Target, a DUF1667 domain-containing protein from Aminiphilus: MSGARLVSRLEFLCVICPNGCDLVVAVEGTSPPKVLDVTGHRCPRGVDYAVSEVECPLRSIASSVRIQCGEMPLASVRTDRPIPLNSVFGVMEELRRCVAEAPVRIGDVLLEHAAGTVCRILVTRNVERLEKGGCQKG

Starting design, a 63-residue minibinder: HYSLEEKKEIFSEFVKKVLKFYKNSSIDEIANAIEDLMLYMLEEYGLSIEESFEELFDIFIIN

Folding the sequences together gives this model.
């Protein structure tokens, strides 16, 4: 009995630019999957997008962290770069444990190597420090 | 009165609506909207920040 190679075709909407190219991607069904061919792209970034999405999907995280002594108990944060999908859980768990001290400013780096990746965690919203005796460590 | 599981369900549905509404928005805008929702859930439903974090893991991953 001979083994069969499984080849499938996937269709993606390329989100790299406003044109939204419809990509057709031929994929070998190995683990991890391997891209064999990409068509429908208008630029090389569309090819790179399709290869990455199939072979090593990347994600960005938008979340919050706890703030001590802030006018709000949370600050909005994001990853500074896409990370491998399989690292998302670890980053989320680290954010869950993270507590930063107010004030924080947009662009502040709260974590330098989230979950052992090269990813930094950036503040996306200012949180001012409480001015009157409402600050409580705990 | 809502049970903890009902509060988590409500939060999860609101997160889906936020992500749908902000589908063409920047990651910064999405992060800010999720923070606003977590604060709303705390204030209006008494869902703690820890309980909200337990639900976020499954639903806010941004492409």
């Amino acid at each position: 009995m001979s083994g069969a190679r499984l080849v499938s075709r996937l269709e993606f909407l390329c989100v790299i630019c406003p044109n939204g190219c419809d990509l057709v991607v031929a994929v070998e069904g190995t683990s991890p999957p391997k891209v064999l061919d990409v068509t429908g792209h208008r630029c090389p970034r569309g090819v790179d997008y399709a290869v990455s999405e199939v072979e090593c999907p990347l994600r960005s995280i938008a979340s919050s962290v706890r703030i001590q002594c802030g006018e709000m108990p949370l600050a909005s944060v994001r990853t500074d770069r896409p990370i491998p999908l399989n690292s998302v859980f670890g980053v989320m768990e680290e954010l869950r444990r993270c507590v930063a001290e107010a004030p924080v400013r947009i662009g502040d780096v709260l974590l330098e190597h989230a979950a052992g990746t090269v990813c930094r965690i950036l503040v996306t919203r200012n949180v001012e420090r409480l001015e009157k005796g409402g600050c409580q460590k705990g | 009165h809502y049970s903890l599981e009902e509060k988590k369900e409500i939060f999860s549905e609101f997160v889906k609506k936020v992500l749908k509404f902000y589908k063409n928005s920047s990651i910064d805008e999405i992060a800010n909207a999720i923070e606003d929702l977590m604060l709303y859930m705390l204030e209006e439903y008494g869902l703690s920040i820890e309980e909200s974090f337990e639900e976020l893991f499954d639903i806010f991953i941004i492409n």

The site spans the target's strand residues Ile61 to Ser64, Arg66 and Leu74 to Arg78, neighbouring loops, and a helical patch from Val88 to Arg96. The binder meets it with its second and third helices and its tail. All structures and binding effects here are computed, and would need experiments to confirm them. Each round is compared with the incumbent, the best design so far.

Q: After I49V, how well does this binder bind?

A: Less well than before, the prediction says. The binder's Ile49 rests against the target's Arg66, Pro73 and Leu74, and the variant cannot be placed reliably. Valine, one carbon shorter, may underfill this spot.

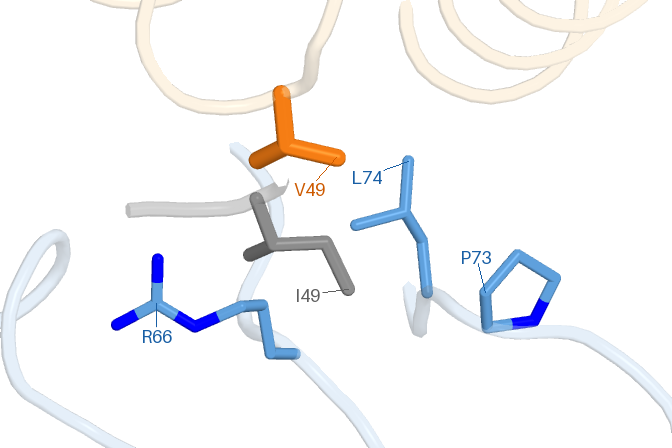
I49V beside the target's Arg66, Pro73 and Leu74, with the old side chain gray, the new one orange and target residues blue. These views use one predicted model apiece and draw its polar contacts as dashes; some don't hold up in repeat predictions, and the text doesn't count them.

Q: Would the E50Y, F60V variant bind less well than the incumbent?

A: Yes, far less well in the model, and its position is uncertain. The binder's Glu50 forms salt bridges with the target's Arg66 and Arg96, while its Phe60 covers target residues Ile61, Ala62, Ser63 and Met92. Lost charge, lost bulk or both could be responsible.

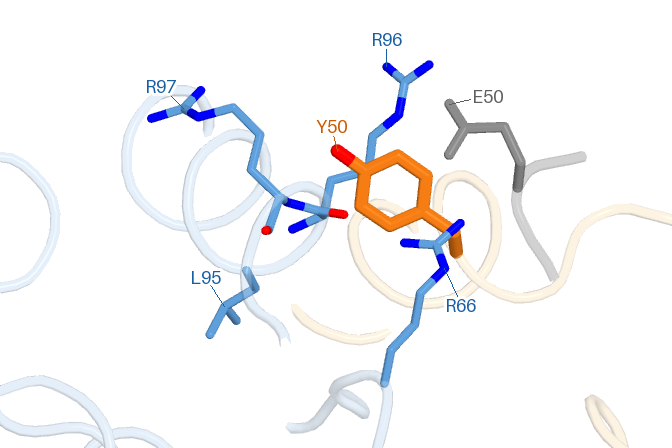
E50Y, overlaid on the earlier pose, near the target's Arg66 and Arg96.

Q: What's the verdict on N32E?

A: Very unfavourable, with much weaker predicted binding. The binder's Asn32 hydrogen-bonds to the target's Ser76 and Thr124 and, through its backbone, Arg125. Glutamate yields no dependable pose, perhaps because it is longer and lacks the amide's hydrogen-bond donor.

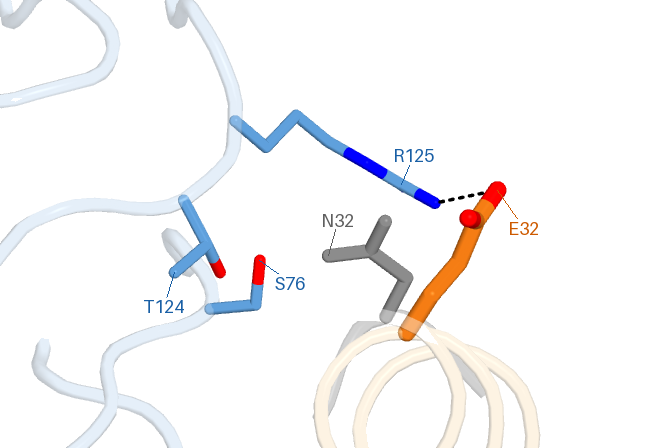
N32E with the target's Ser76, Thr124 and Arg125.

Q: After L39F and I61L, how well does the binder bind?

A: Probably less well than before, with no clear placement. The binder's Leu39 lies on the target's Pro73 and Leu74, and its Ile61 on Arg59 and Leu85. A rigid ring may fit poorly at 39, but this round cannot separate the swaps.

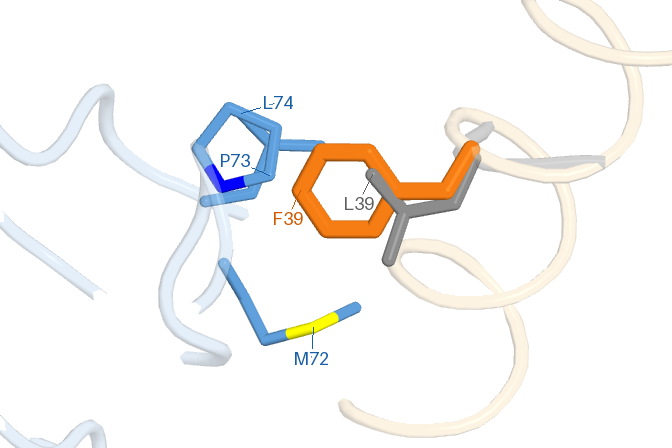
L39F, overlaid on the earlier pose, by the target's Met72, Pro73 and Leu74.

Q: Would the E50L, F60R variant bind less well than the incumbent?

A: Yes, much less well by prediction, and its docking is doubtful. Leucine cannot keep the binder's salt bridges at 50, and arginine puts a charge where a ring meets the target's Ala62 and Met92. Either could do harm.

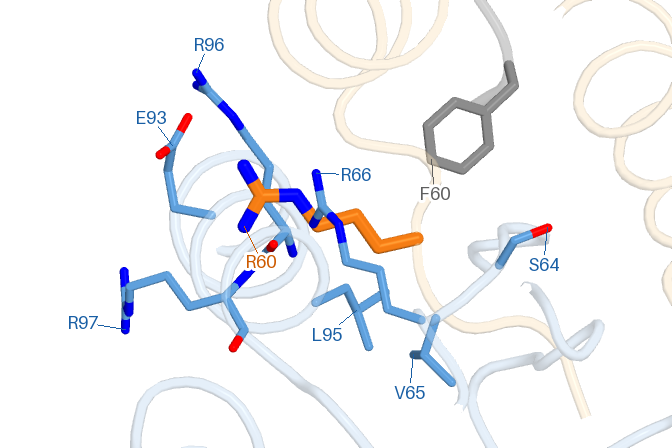
F60R, overlaid on the earlier pose, near the target's Ser64, Arg66 and Arg96.

Q: What's the verdict on F57L?

A: Favourable: predicted binding improves, and this becomes the incumbent. The binder's Phe57 touches the target's Phe89 and Met92, whereas Leu57 touches Met92 and Arg96. A smaller, still hydrophobic side chain may settle more easily against this helix.

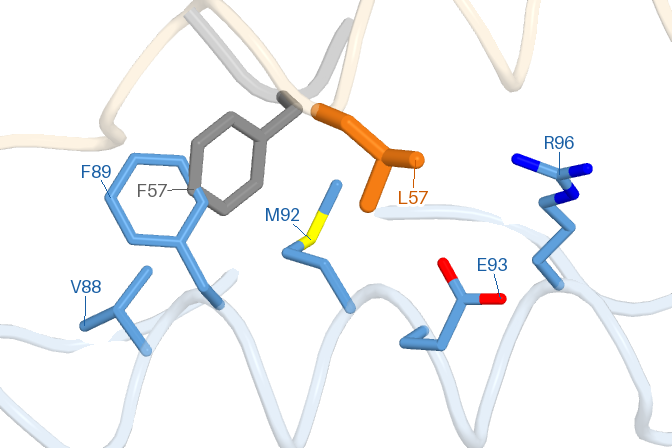
F57L against the target's Phe89, Met92 and Arg96.

Q: After E50G, how well does the binder bind?

A: Probably far less well, and no trustworthy pose emerges. This lone swap removes the binder's acid from beside the target's Arg66 and Arg96. The salt bridges likely matter, though glycine can also loosen a helix.

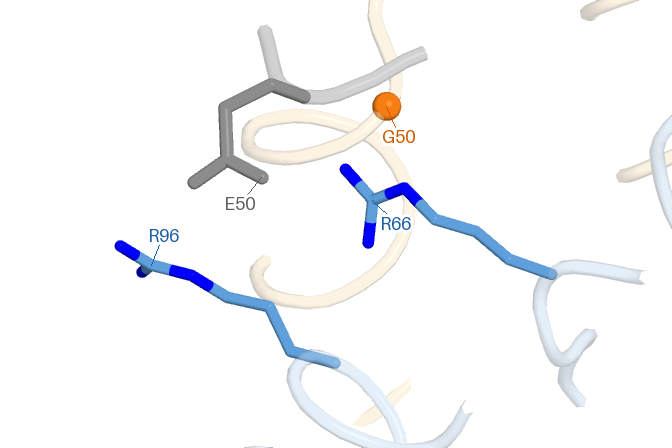
E50G, overlaid on the earlier pose, with the target's Arg66 and Arg96.

Q: Would the I27K, L57F variant bind less well than the incumbent?

A: Yes, the computed drop is large and the placement unreliable. The binder's Ile27 nestles against the target's Ser60, Ile61, Ala62 and Arg78, where lysine might be repelled by the arginine. L57F undoes the earlier gain, so Lys27 cannot take all the blame.

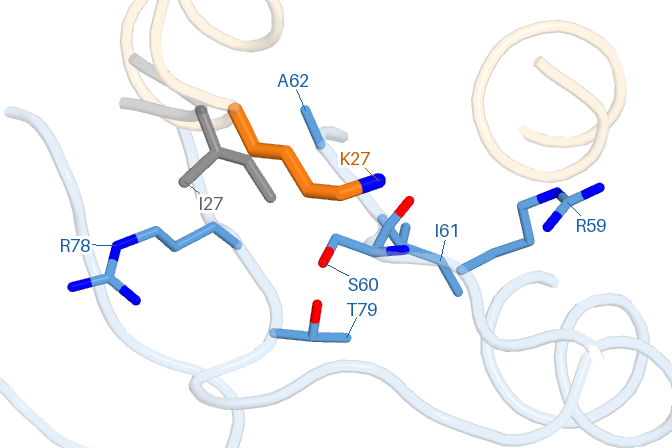
I27K, overlaid on the earlier pose, near the target's Ser60, Ala62 and Arg78.

Q: What's the verdict on I27L with I61T?

A: Strongly unfavourable in the prediction, with no settled pose. The binder's Ile61 only grazes the target's Arg59, Ser60 and Ala62, while its Ile27 is more firmly engaged. Isoleucine's particular shape may matter at 27, although the polar threonine could also contribute.

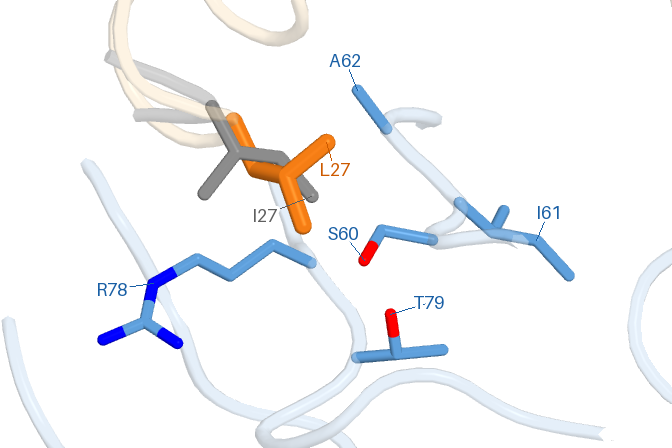
I27L, overlaid on the earlier pose, near the target's Ser60, Ala62 and Arg78.

Q: After E50K, how well does the binder bind?

A: Probably much less well, and the model cannot dock it with assurance. Lysine sets a positive charge by the target's Arg66 and Arg96. Every replacement for the binder's Glu50 so far removes the acid and fares badly, suggesting that the charge pairing matters.

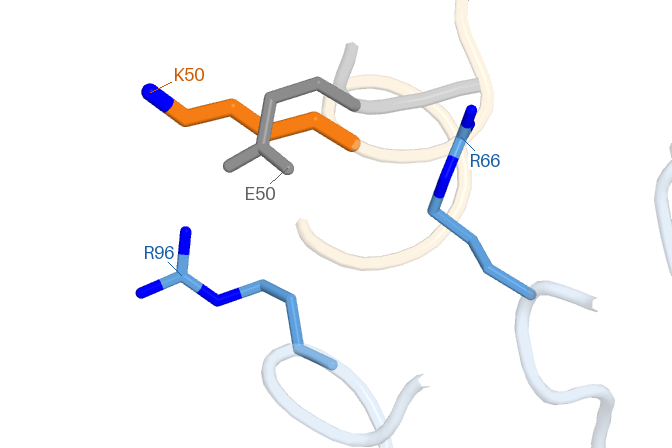
E50K facing the target's Arg66 and Arg96.

Q: Would the L39V, I49S variant bind less well than the incumbent?

A: Yes, far less well as modelled, with an uncertain orientation. The binder's Leu39 and Ile49 both lean on the target's Pro73 and Leu74. Shrinking both plausibly strips away hydrophobic cover, though their shares are unknown.

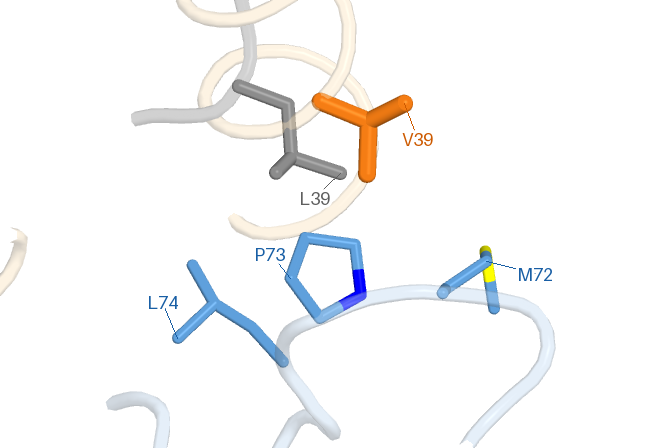
L39V by the target's Met72, Pro73 and Leu74.

Q: What's the verdict on E54I?

A: Neutral. Predicted binding is about unchanged, and the incumbent stays. The binder's Glu54 just brushes the target's Arg96, while Ile54 makes no lasting contact, and the binder's Leu57 also loses touch with Arg96. These contacts appear dispensable here.

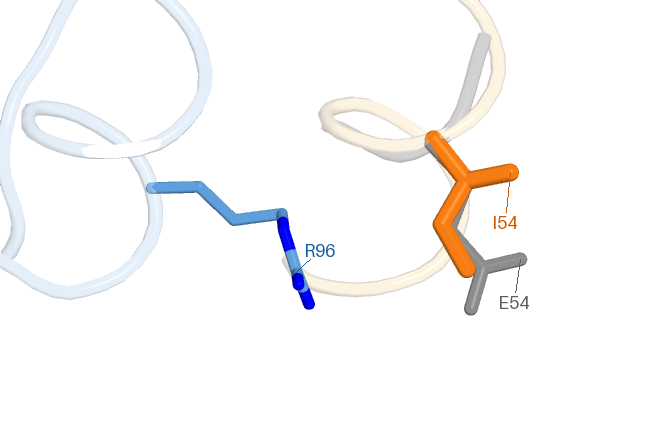
E54I near the target's Arg96.

Q: After I61L alone, how well does the binder bind?

A: Probably about as well as before, so the swap is not kept. The binder's faint contacts with the target's Arg59, Ser60 and Ala62 fade, as does that of its Leu57 with Arg96. This tolerance points to L39F as the earlier pair's problem, although the background differs.

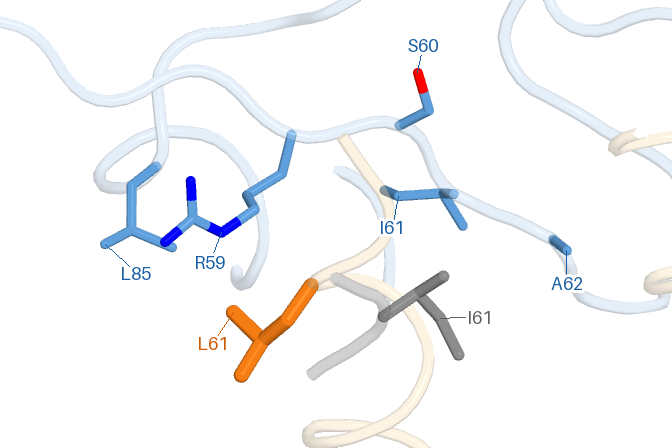
I61L near the target's Arg59, Ser60 and Ala62.

Q: Would the I34W, E35W variant bind less well than the incumbent?

A: Yes, it is expected to bind far less well, and its pose is unresolved. The binder's Ile34 skims the target's Ala62. Its Glu35 lies along the target's Leu74 to Ser76, hydrogen-bonding to Ser76 and pairing with Arg125. Two tryptophans may be too bulky here.

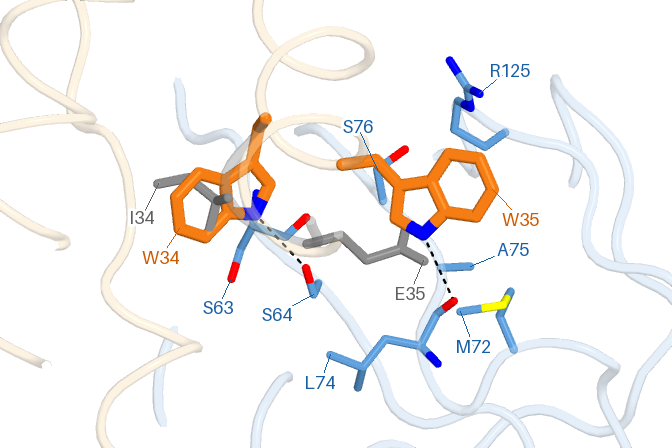
E35W and I34W near the target's Leu74, Ser76 and Arg125.

Q: What's the verdict on E35M?

A: Very unfavourable: computed binding falls steeply, with no reliable placement. Methionine has reach, but cannot reproduce the binder's polar bonds to the target's Ser76 and Arg125. A nonpolar tip may suit this spot poorly.

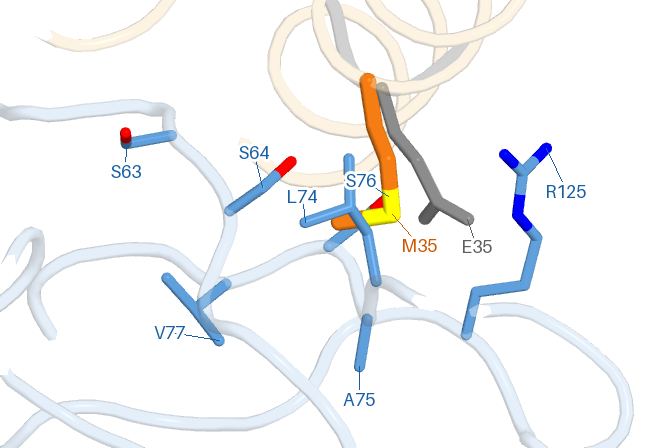
E35M, overlaid on the earlier pose, near the target's Leu74, Ser76 and Arg125.

Q: After F21K and E35K, how well does the binder bind?

A: Probably better than before, and both swaps enter the incumbent. The binder's Lys35 stretches along the target's Met72, Leu74, Ala75 and Ser76 without glutamate's polar bonds. Backbone hydrogen bonds from the binder's Ala31 to Ser76 and its Asn32 to Arg125 also disappear.

The salt bridge at 35 thus seems optional, and a long side chain with a charged tip may be what suits. Binder position 21 has no steady hold on the target before or after, but neither swap is tried alone, so the credit is unassigned.

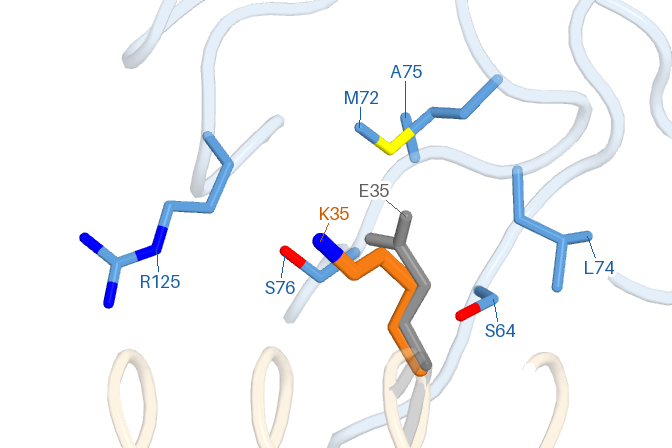
E35K along the target's Met72, Leu74, Ala75 and Ser76.

Q: Would the E9K, V15A variant bind less well than the incumbent?

A: No, it is predicted to bind better, and both swaps are kept. Both sit in the binder's first helix, with no persistent target contact before or after. Elsewhere, the binder's Ile30, Phe53 and Leu57 lose touch with the target's Ala62, Leu74 and Glu93, respectively. The contacts do not explain the gain.

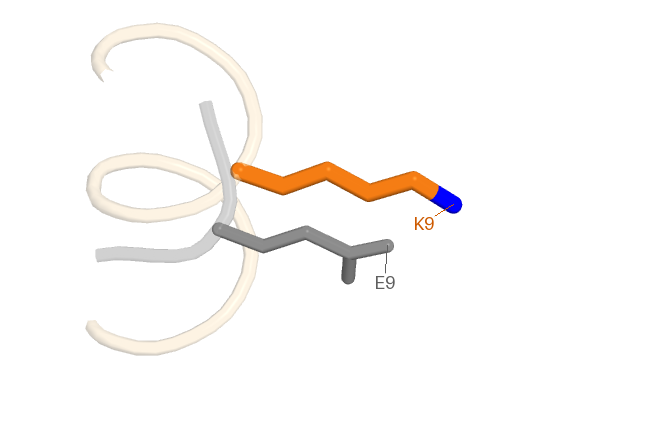
E9K, with no target residue close enough to be drawn.

The best design overall carries E9K, V15A, F21K, E35K and F57L. Its modelled interface is confident, and it is predicted to bind far better than the start.

Final design: HYSLEEKKKIFSEFAKKVLKKYKNSSIDEIANAIKDLMLYMLEEYGLSIEESFEELLDIFIIN

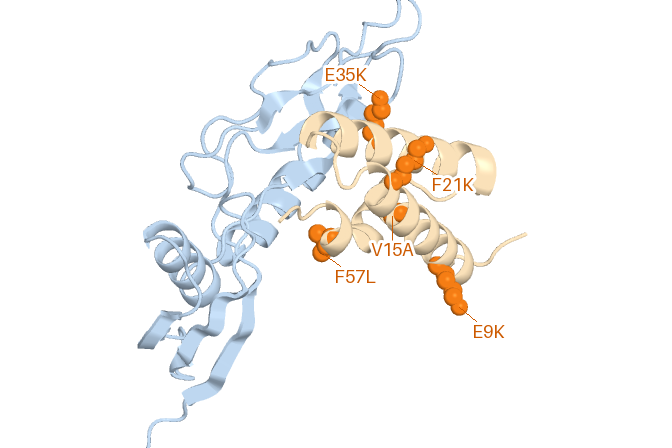
The final complex, with the target pale blue, the binder pale orange and side chains that differ from the start as orange spheres.

For this target, the predictions favour an acid at binder position 50, facing the target's Arg66. In the final model the binder's Asp28 and Glu54 also pair with the target's Arg78 and Arg96, though Asp28 is untested and Glu54 was replaceable earlier. They favour the binder's Leu39 and Ile49 over the target's Pro73 and Leu74, and leucine over phenylalanine at 57, against the target's helix. The binder's Ile27 and Phe60, both on the target's Ala62, look worth keeping, though each is changed only in paired swaps. So do its Asn32 beside the target's Arg125, a long, charge-tipped residue at 35, and the tail's backbone bonds to the target's Ser60 and Ala62.

The predictions discourage losing the acid at binder position 50, shortening Ile49, and placing glutamate at 32 or methionine at 35. More tentatively, they disfavour bulky rings at 34, 35 and 39, and positive charge at 27 or 60.